Researcher: The target is the Type VII secretion system protein EssD-like domain-containing protein from an unclassified Flavobacterium, possibly just one domain of it.

Target sequence: MKKIFYFLFFLISVAMNAQNEPYDFSDLDTREKVISKAKTSSALQRNLLISEEFNGKDEFMNIVYITKEAAEKKLKIEERIIESLNQGKELSIQINPIYKGKSFVPEKIIIQISGDENFTEEILVW

Starting minibinder: DDGRRVLVLMVIDRDDGEPQAAVATSLGGLPDVVEQAASAFEDVEDVDEIEVAVYSDDLDDDEAEELAEEIVELVREEIERRR

A model of the two together, with the target as the first chain:
């Protein structure tokens, strides 16, 4: 029995004192509400969880809705990863959306890199 | 061969079809992908809703679909082993 992976959820607890919470998406508890919000507001935009740079396809299982700021941070992290891959590094890449309550908008996205490089990035959405 | 880089999307479904989990790895990391996916599904009671997509420049559509089906089976087996 391998107990090593149990504490992945335990390490999330420390980043809770962000001063600026521009949005509350707790009421968006269906996919239709999130899509409608993204169409009528600049607060949310459609994003490919696995981006096209990683050969991600535009299909519904690969779609999340996040803020512009989160999308921009995600892109910067992805560019860093792509640069490492272009240098021939061997990487395992894990991208996990983390949800809160019944909202269809992730609270955050965790990107974990292991192998020739090891780092974790947290992208706060709301 | 540059063609050994395979990205795998794993989806964790709740009753409503959300949330998602995504794992991306090279082909040589497949056993780690299965363990990571099984850990993400530990608290999920309905394993029949696991969906996998394989995103790769190096596999044709048939190869990617076959690998995705294999990964679903491996993840399901590992989840059942852990229960």
């Amino acid at each position: 029995m391998k107990k090593i992976f149990y504490f992945l959820f335990f390490l999330i607890s420390v980043a809770m004192n962000a001063q600026n919470e521009p949005y509350d998406f707790s009421d968006l508890d269906t996919r239709e509400k999130v899509i409608s919000k993204a169409k009528t507001s600049s607060a949310l935009q459609r994003n490919l969880l696995i981006s096209e740079e990683f050969n991600g396809k535009d299909e519904f299982m690969n779609i999340v809705y996040i803020t512009k700021e989160a999308a921009e941070k995600k892109l910067k992290i992805e560019e860093r990863i792509i640069e490492s891959l272009n240098q021939g590094k061997e990487l395992s890449i894990q991208i996990n959306p983390i949800y809160k309550g019944k909202s269809f908008v992730p609270e955050k996205i965790i990107i974990q890199i292991s192998g020739d490089e090891n780092f974790t990035e947290e992208i706060l959405v709301w | 061969d540059d063609g050994r880089r395979v990205l795998v999307l794993m989806v964790i479904d709740r009753d409503d079809g959300e949330p998602q989990a995504a794992v991306a790895t090279s082909l040589g990391g497949l056993p780690d992908v299965v363990e990571q996916a099984a850990s993400a599904f530990e608290d999920v009671e309905d394993v029949d809703e696991i969906e996998v997509a394989v995103y790769s420049d190096d596999l044709d559509d048939d190869e990617a679909e076959e690998l995705a089906e294999e990964i679903v089976e491996l993840v399901r087996e590992e989840i059942e082993r852990r229960r």

Modeller: Every structure and binding outcome here comes from computer prediction, and none has been measured.

Researcher: Round 1 is S56N, in a binder loop where the serine grazes target N55. What is the predicted effect on binding?

Modeller: None, so the starting design remains the incumbent. The asparagine finds no lasting partner, and binder E18 leaves target F104. The serine's faint contact probably contributes little.

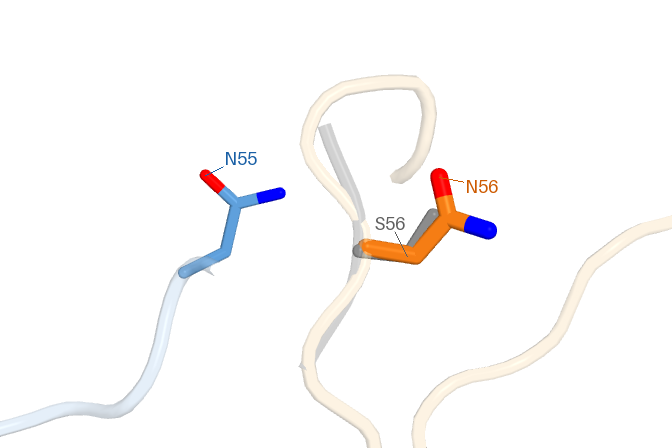
Binder edit S56N beside target N55, with the old side chain gray, the new one orange and target residues blue. Only one of the repeated predictions is pictured each time, with dashes for its possible hydrogen bonds; some don't hold up in repeat predictions, and the text doesn't count them.

Researcher: Round 2 pairs L7K with Y55F. Binder L7, on strand 1, rests against target F54. Binder Y55, on strand 3, nestles among target I50, N55, G56, K57, E59 and N62, hydrogen-bonding to E59. Do these edits make a better predicted binder?

Modeller: No, a worse one, with no reliable placement on the target. A charge replaces a hydrophobic contact and the tyrosine's hydroxyl disappears. Either could be responsible.

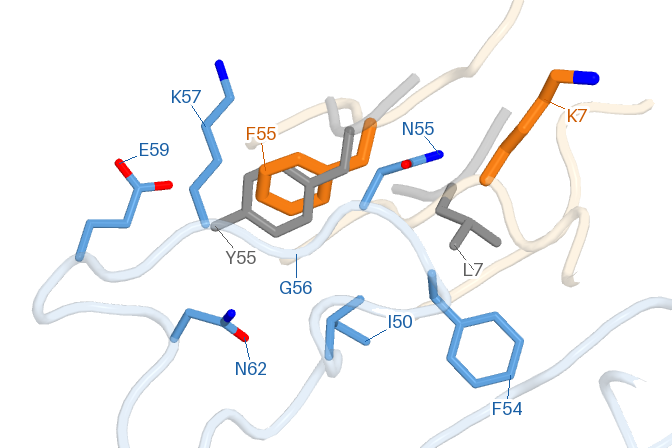
L7K and Y55F, overlaid on the earlier design's pose, near target F54, N55 and E59.

Researcher: Round 3 combines Q20R and E35A. On binder strand 2, Q20 brushes target P97 and Y99, while E35, in helix 1, has no stable contact. Would you expect a looser hold?

Modeller: No, the predicted hold is about the same. The binder shifts, R20 makes a backbone hydrogen bond with target N96, and binder P19 gains contact with target L49 and a backbone hydrogen bond with Y99. A35 stays unengaged, and binder L7 loses target F54. Gains and losses may cancel.

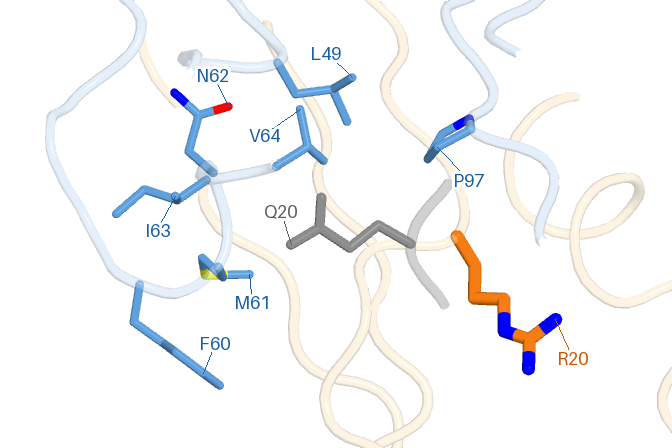
Q20R with target residues including L49, M61 and P97.

Researcher: Round 4 makes V52G and Y55R. Binder V52, on strand 3, skims target M61, and Y55 has its hydrogen bond to target E59. With only these differences, would predicted binding stay the same?

Modeller: No, it would decrease, and the binder's position becomes uncertain. Glycine may destabilize the strand, and arginine may be a poor substitute for the ring, but their effects can't be separated.

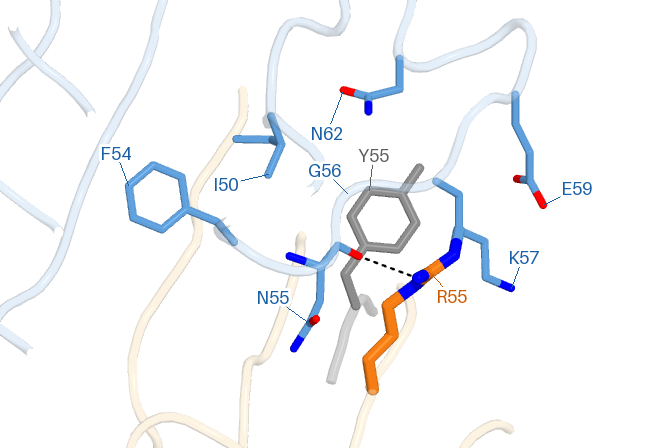
Y55R amid target I50, N55, K57 and E59.

Researcher: Round 5 is Y55F alone, removing just the hydroxyl from the ring beside target E59. Does predicted binding go up?

Modeller: No, it goes down, again without a trustworthy pose. That points to the hydroxyl, probably through its bond to E59, and this edit could account for round 2 by itself.

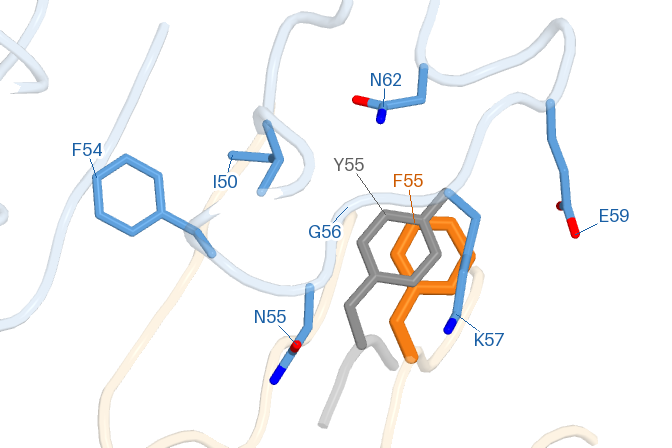
Y55F among target I50, K57, E59 and N62.

Researcher: Round 6 brings A24S and S39E. Binder A24, on strand 2, lightly touches target I93 and Q94, and S39, in helix 1, has no regular partner. Your prediction?

Modeller: Unchanged. S24 still grazes target I93, and binder E39 engages nothing consistently. A small replacement and a change away from the interface both seem tolerated. The starting design is still the incumbent.

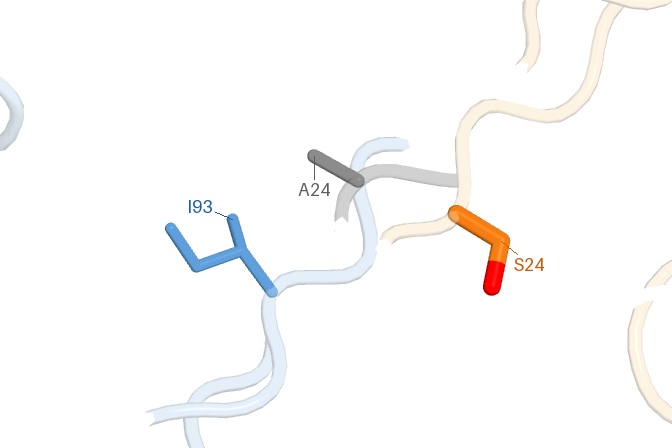
A24S next to target I93.

Researcher: Round 7 is V52T, at the binder valine that skims target M61. Is this predicted to be a better binder?

Modeller: Yes, and it becomes the incumbent. Threonine touches M61 just as lightly, while binder R14 now lies against target F60. Threonine keeps valine's strand-friendly branched shape and adds polarity, but the local contacts don't explain the gain.

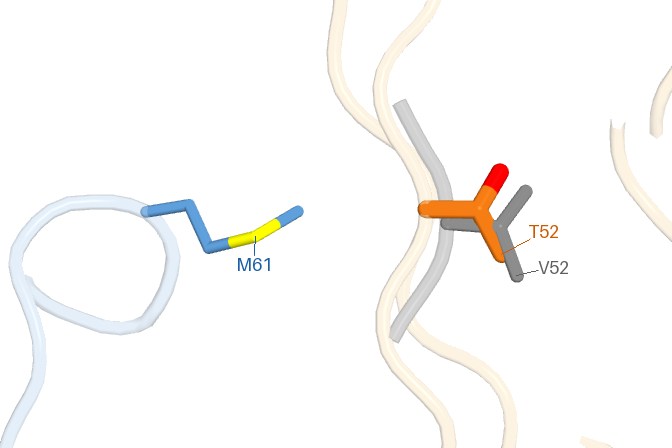
V52T beside target M61.

Researcher: Round 8 puts A53E on that new incumbent. The alanine, on binder strand 3, sits against target M61. Would you expect the hold to loosen?

Modeller: Yes, the predicted hold is far looser, and no dependable pose emerges. In this arrangement there may be no room for a longer, charged side chain against the methionine, with acidic target E59 nearby.

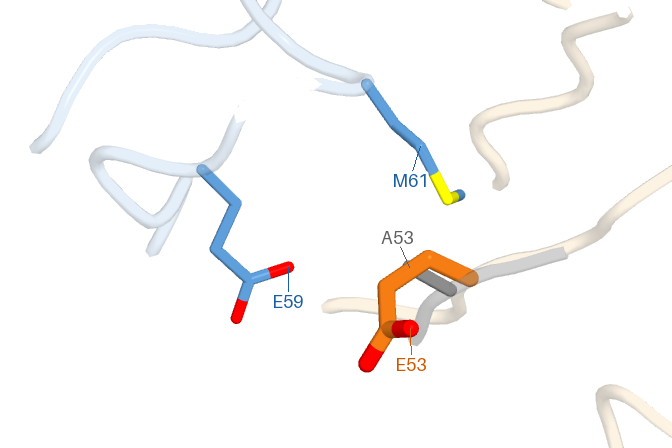
A53E near target E59 and M61.

Researcher: Round 9 revisits Y55F, now with T52 present. The tyrosine has the same neighbors and its bond to target E59. Would predicted binding remain the same?

Modeller: No, it would decrease. This time the ring stays against target I50, N55, G56, K57 and N62, but loses E59 altogether. Binder R14 also leaves target F60. Ring packing apparently can't make up for the missing hydroxyl.

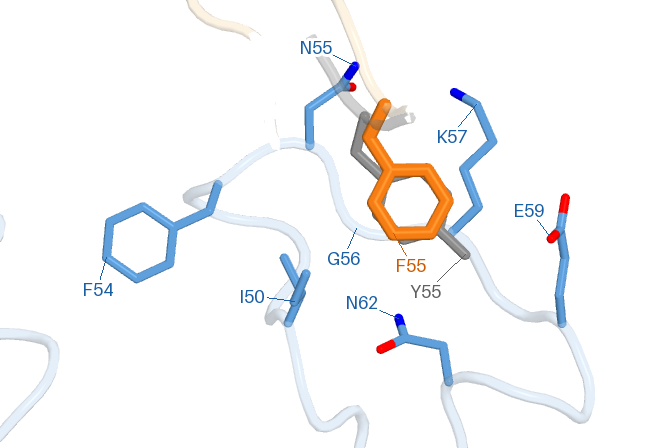
Y55F with target I50, N55, E59 and N62.

Researcher: Round 10 is S56R, at the binder loop serine that grazes target N55. Does it bind better in the prediction?

Modeller: No, worse. The arginine finds no steady partner and the binder shifts. Binder Q36 gains a hydrogen bond to target S92, but binder R5, L7 and R14 lose target L85, F54 and F60, respectively. Since asparagine is tolerated here, arginine's length or charge may be the trouble.

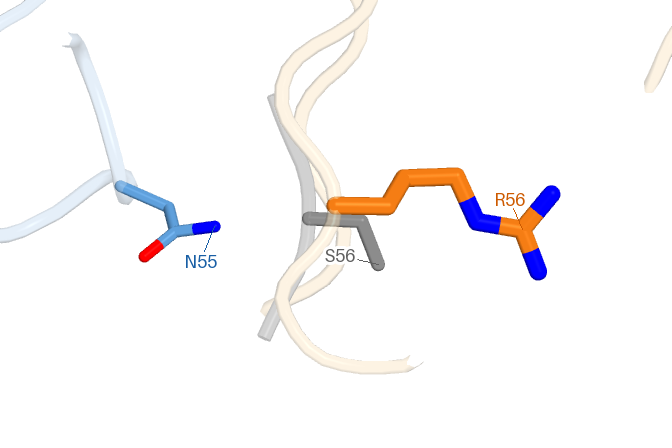
S56R beside target N55.

Researcher: Round 11 joins V11Y and A21M. Binder V11, on strand 1, leans on target M61. A21, on strand 2, makes only glancing contact with target L49 and the stretch from Q94 to P97. The predicted consequence?

Modeller: Improvement, and a large one, making this the incumbent. Y11 covers target F60 as well as M61, and M21 lies along target Q94 and N96. As the pose shifts, binder R5 trades target L85 for a hydrogen bond to the L91 backbone, binder L7 moves from target F54 to G56 and K57, and binder R14 leaves F60. The larger side chains plausibly fill space the small ones leave open, though neither can be credited alone.

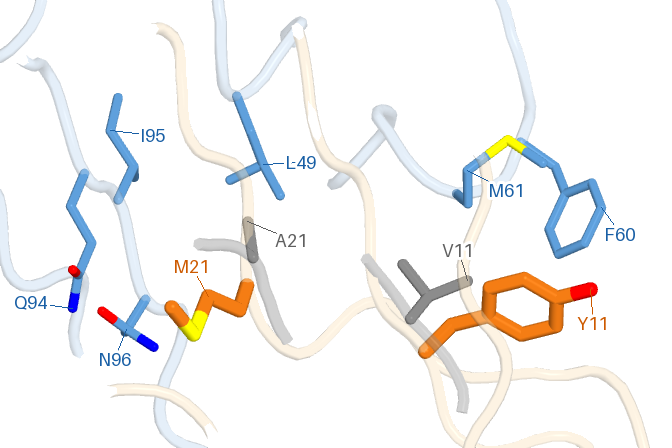
V11Y and A21M with target F60, M61, Q94 and N96.

Researcher: Round 12 is A53F. In the new incumbent, this binder alanine only just reaches target M61. Does it make a better predicted binder?

Modeller: No, a worse one. The phenylalanine does settle against M61, so more contact is not necessarily better. A rigid ring may crowd this spot, although the contacts don't show why.

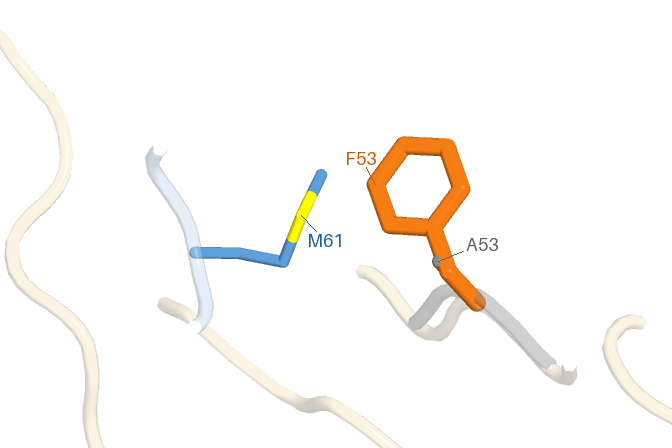
A53F against target M61.

Researcher: Round 13 couples Q20R with A24Y. Binder Q20 now rests on target Y99 and has a backbone hydrogen bond with N96. Binder A24 meets target I50 and pairs backbone to backbone with I93. Would you expect a looser hold?

Modeller: Yes, much looser in the prediction, with the binder in a different pose. R20 moves to target M61, and Y24 lies against target I50, N55 and G56, without the I93 pairing. I suspect the ring is too bulky for the paired strands, but Q20R is untested alone in this setting.

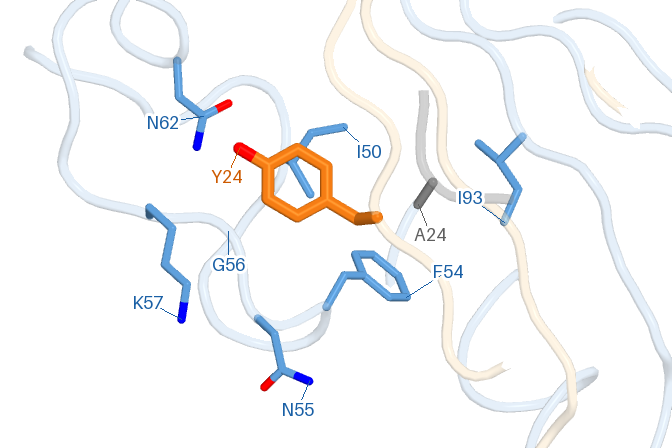
A24Y with target I50, N55, G56 and I93.

Researcher: Round 14 returns to A53E, with the binder alanine now only brushing target M61. Would predicted binding remain the same?

Modeller: Yes, roughly, so the incumbent stays. The glutamate lies against M61, without the steep decline of round 8. The shifted pose may leave room for a flexible side chain, though not for phenylalanine. An edit's effect can depend on the design around it.

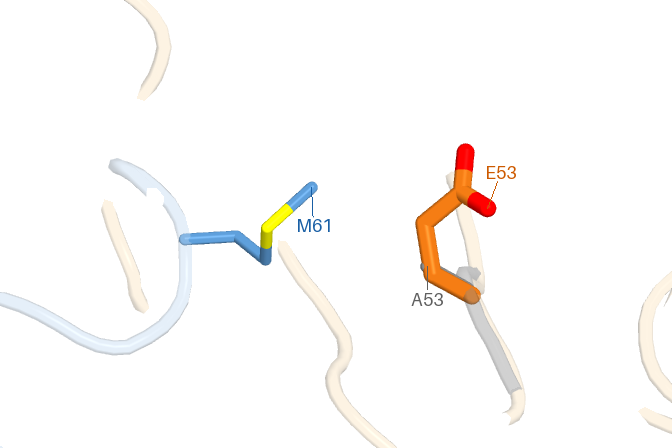
A53E alongside target M61.

Researcher: Round 15 makes Y11W and D16Q. Binder Y11 covers target F60 and M61. D16, in a binder loop, touches target R31 and F104, with a backbone hydrogen bond to R31. Does predicted binding go up?

Modeller: No, it falls. W11 keeps both partners, but Q16 loses R31 and only skims F104. Binder P19 gains target L49, while binder M21 loses target N96. Removing a negative charge beside an arginine is a plausible cause, though the tryptophan may contribute.

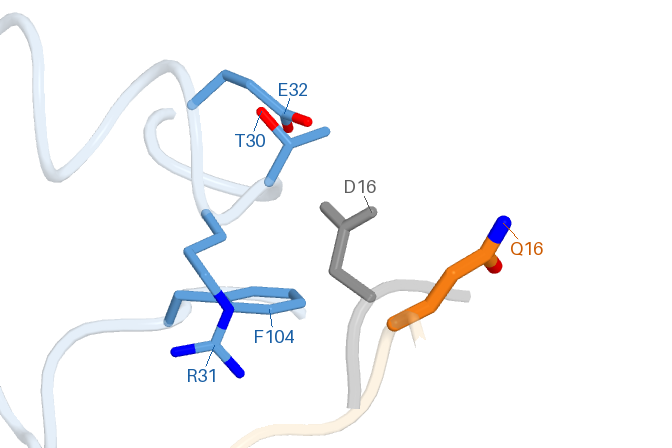
D16Q near target R31, E32 and F104.

Researcher: Round 16 pairs Q20R with A22P. Binder Q20 contacts target N96 and Y99. A22, also on strand 2, sits against target L49 and I50 and pairs with the I95 backbone. A verdict on the prediction?

Modeller: Decline, a steep one. The binder adopts another pose, with R20 just reaching target Y99 and P22 against target P97. Proline lacks the backbone NH used in strand pairing, which may explain the lost I95 bond, although Q20R could share the blame.

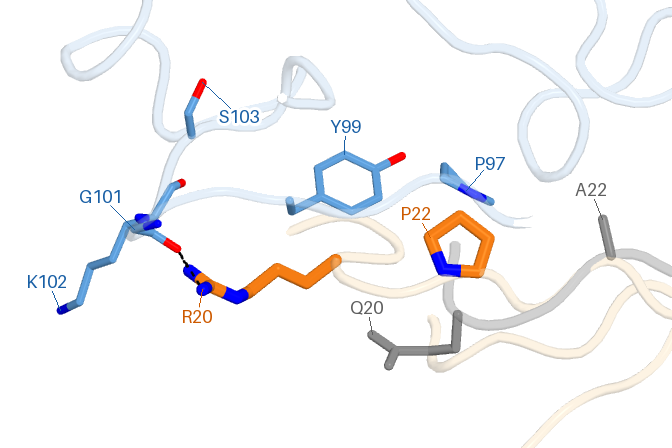
Q20R and A22P near target P97 and Y99, with the old binder overlaid on the new pose.

Researcher: Round 17 is A22V with A24L. Both binder alanines face target I50, A22 also meets L49, and their backbones pair with target I95 and I93, respectively. Is the binder predicted to be better?

Modeller: No, far worse. The pose shifts and both pairings go, leaving V22 against target N96 and L24 against Q94. Binder T25 takes over the I93 pairing, and binder Q36 hydrogen-bonds to Q94. Binder R5 loses target L91, and L7 slips from target G56 and K57 back to F54. The extra bulk probably pushes the strand out of register.

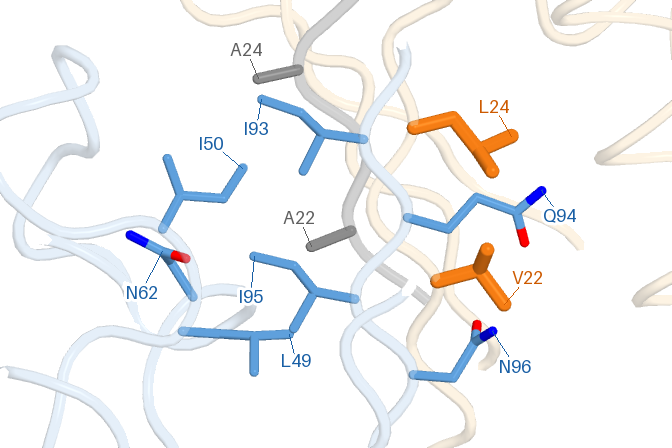
A22V and A24L with target L49, I50, I93 and I95.

Researcher: Which design is best overall?

Modeller: The round 11 design, carrying V52T, V11Y and A21M. It is predicted to bind far better than the start, with a confidently modelled interface.

Its sequence: DDGRRVLVLMYIDRDDGEPQMAVATSLGGLPDVVEQAASAFEDVEDVDEIETAVYSDDLDDDEAEELAEEIVELVREEIERRR

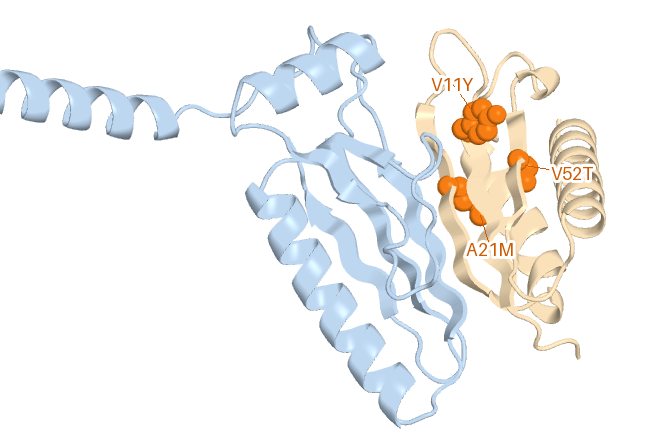
The final complex, with the target pale blue, the binder pale orange and side chains that differ from the start as orange spheres.

Researcher: What does this target want from a binder?

Modeller: The predictions favor binder strand 2 pairing with the target's strand at I93 and I95, with small residues at binder positions 22 and 24 facing target I50. Alanine suits both, and variants with bulk or proline there fare much worse.

They also favor tyrosine at binder 11 over target F60 and M61, together with methionine at 21 along target Q94 and N96, and threonine at 52. Binder Y55 is worth keeping beside target K57 and E59, although its hydroxyl is tested only in the earlier pose. Aspartate at binder 16 appears to suit target R31. Phenylalanine at binder 53 and arginine at 56 are best avoided, and whether glutamate is tolerated at 53 seems to depend on the pose.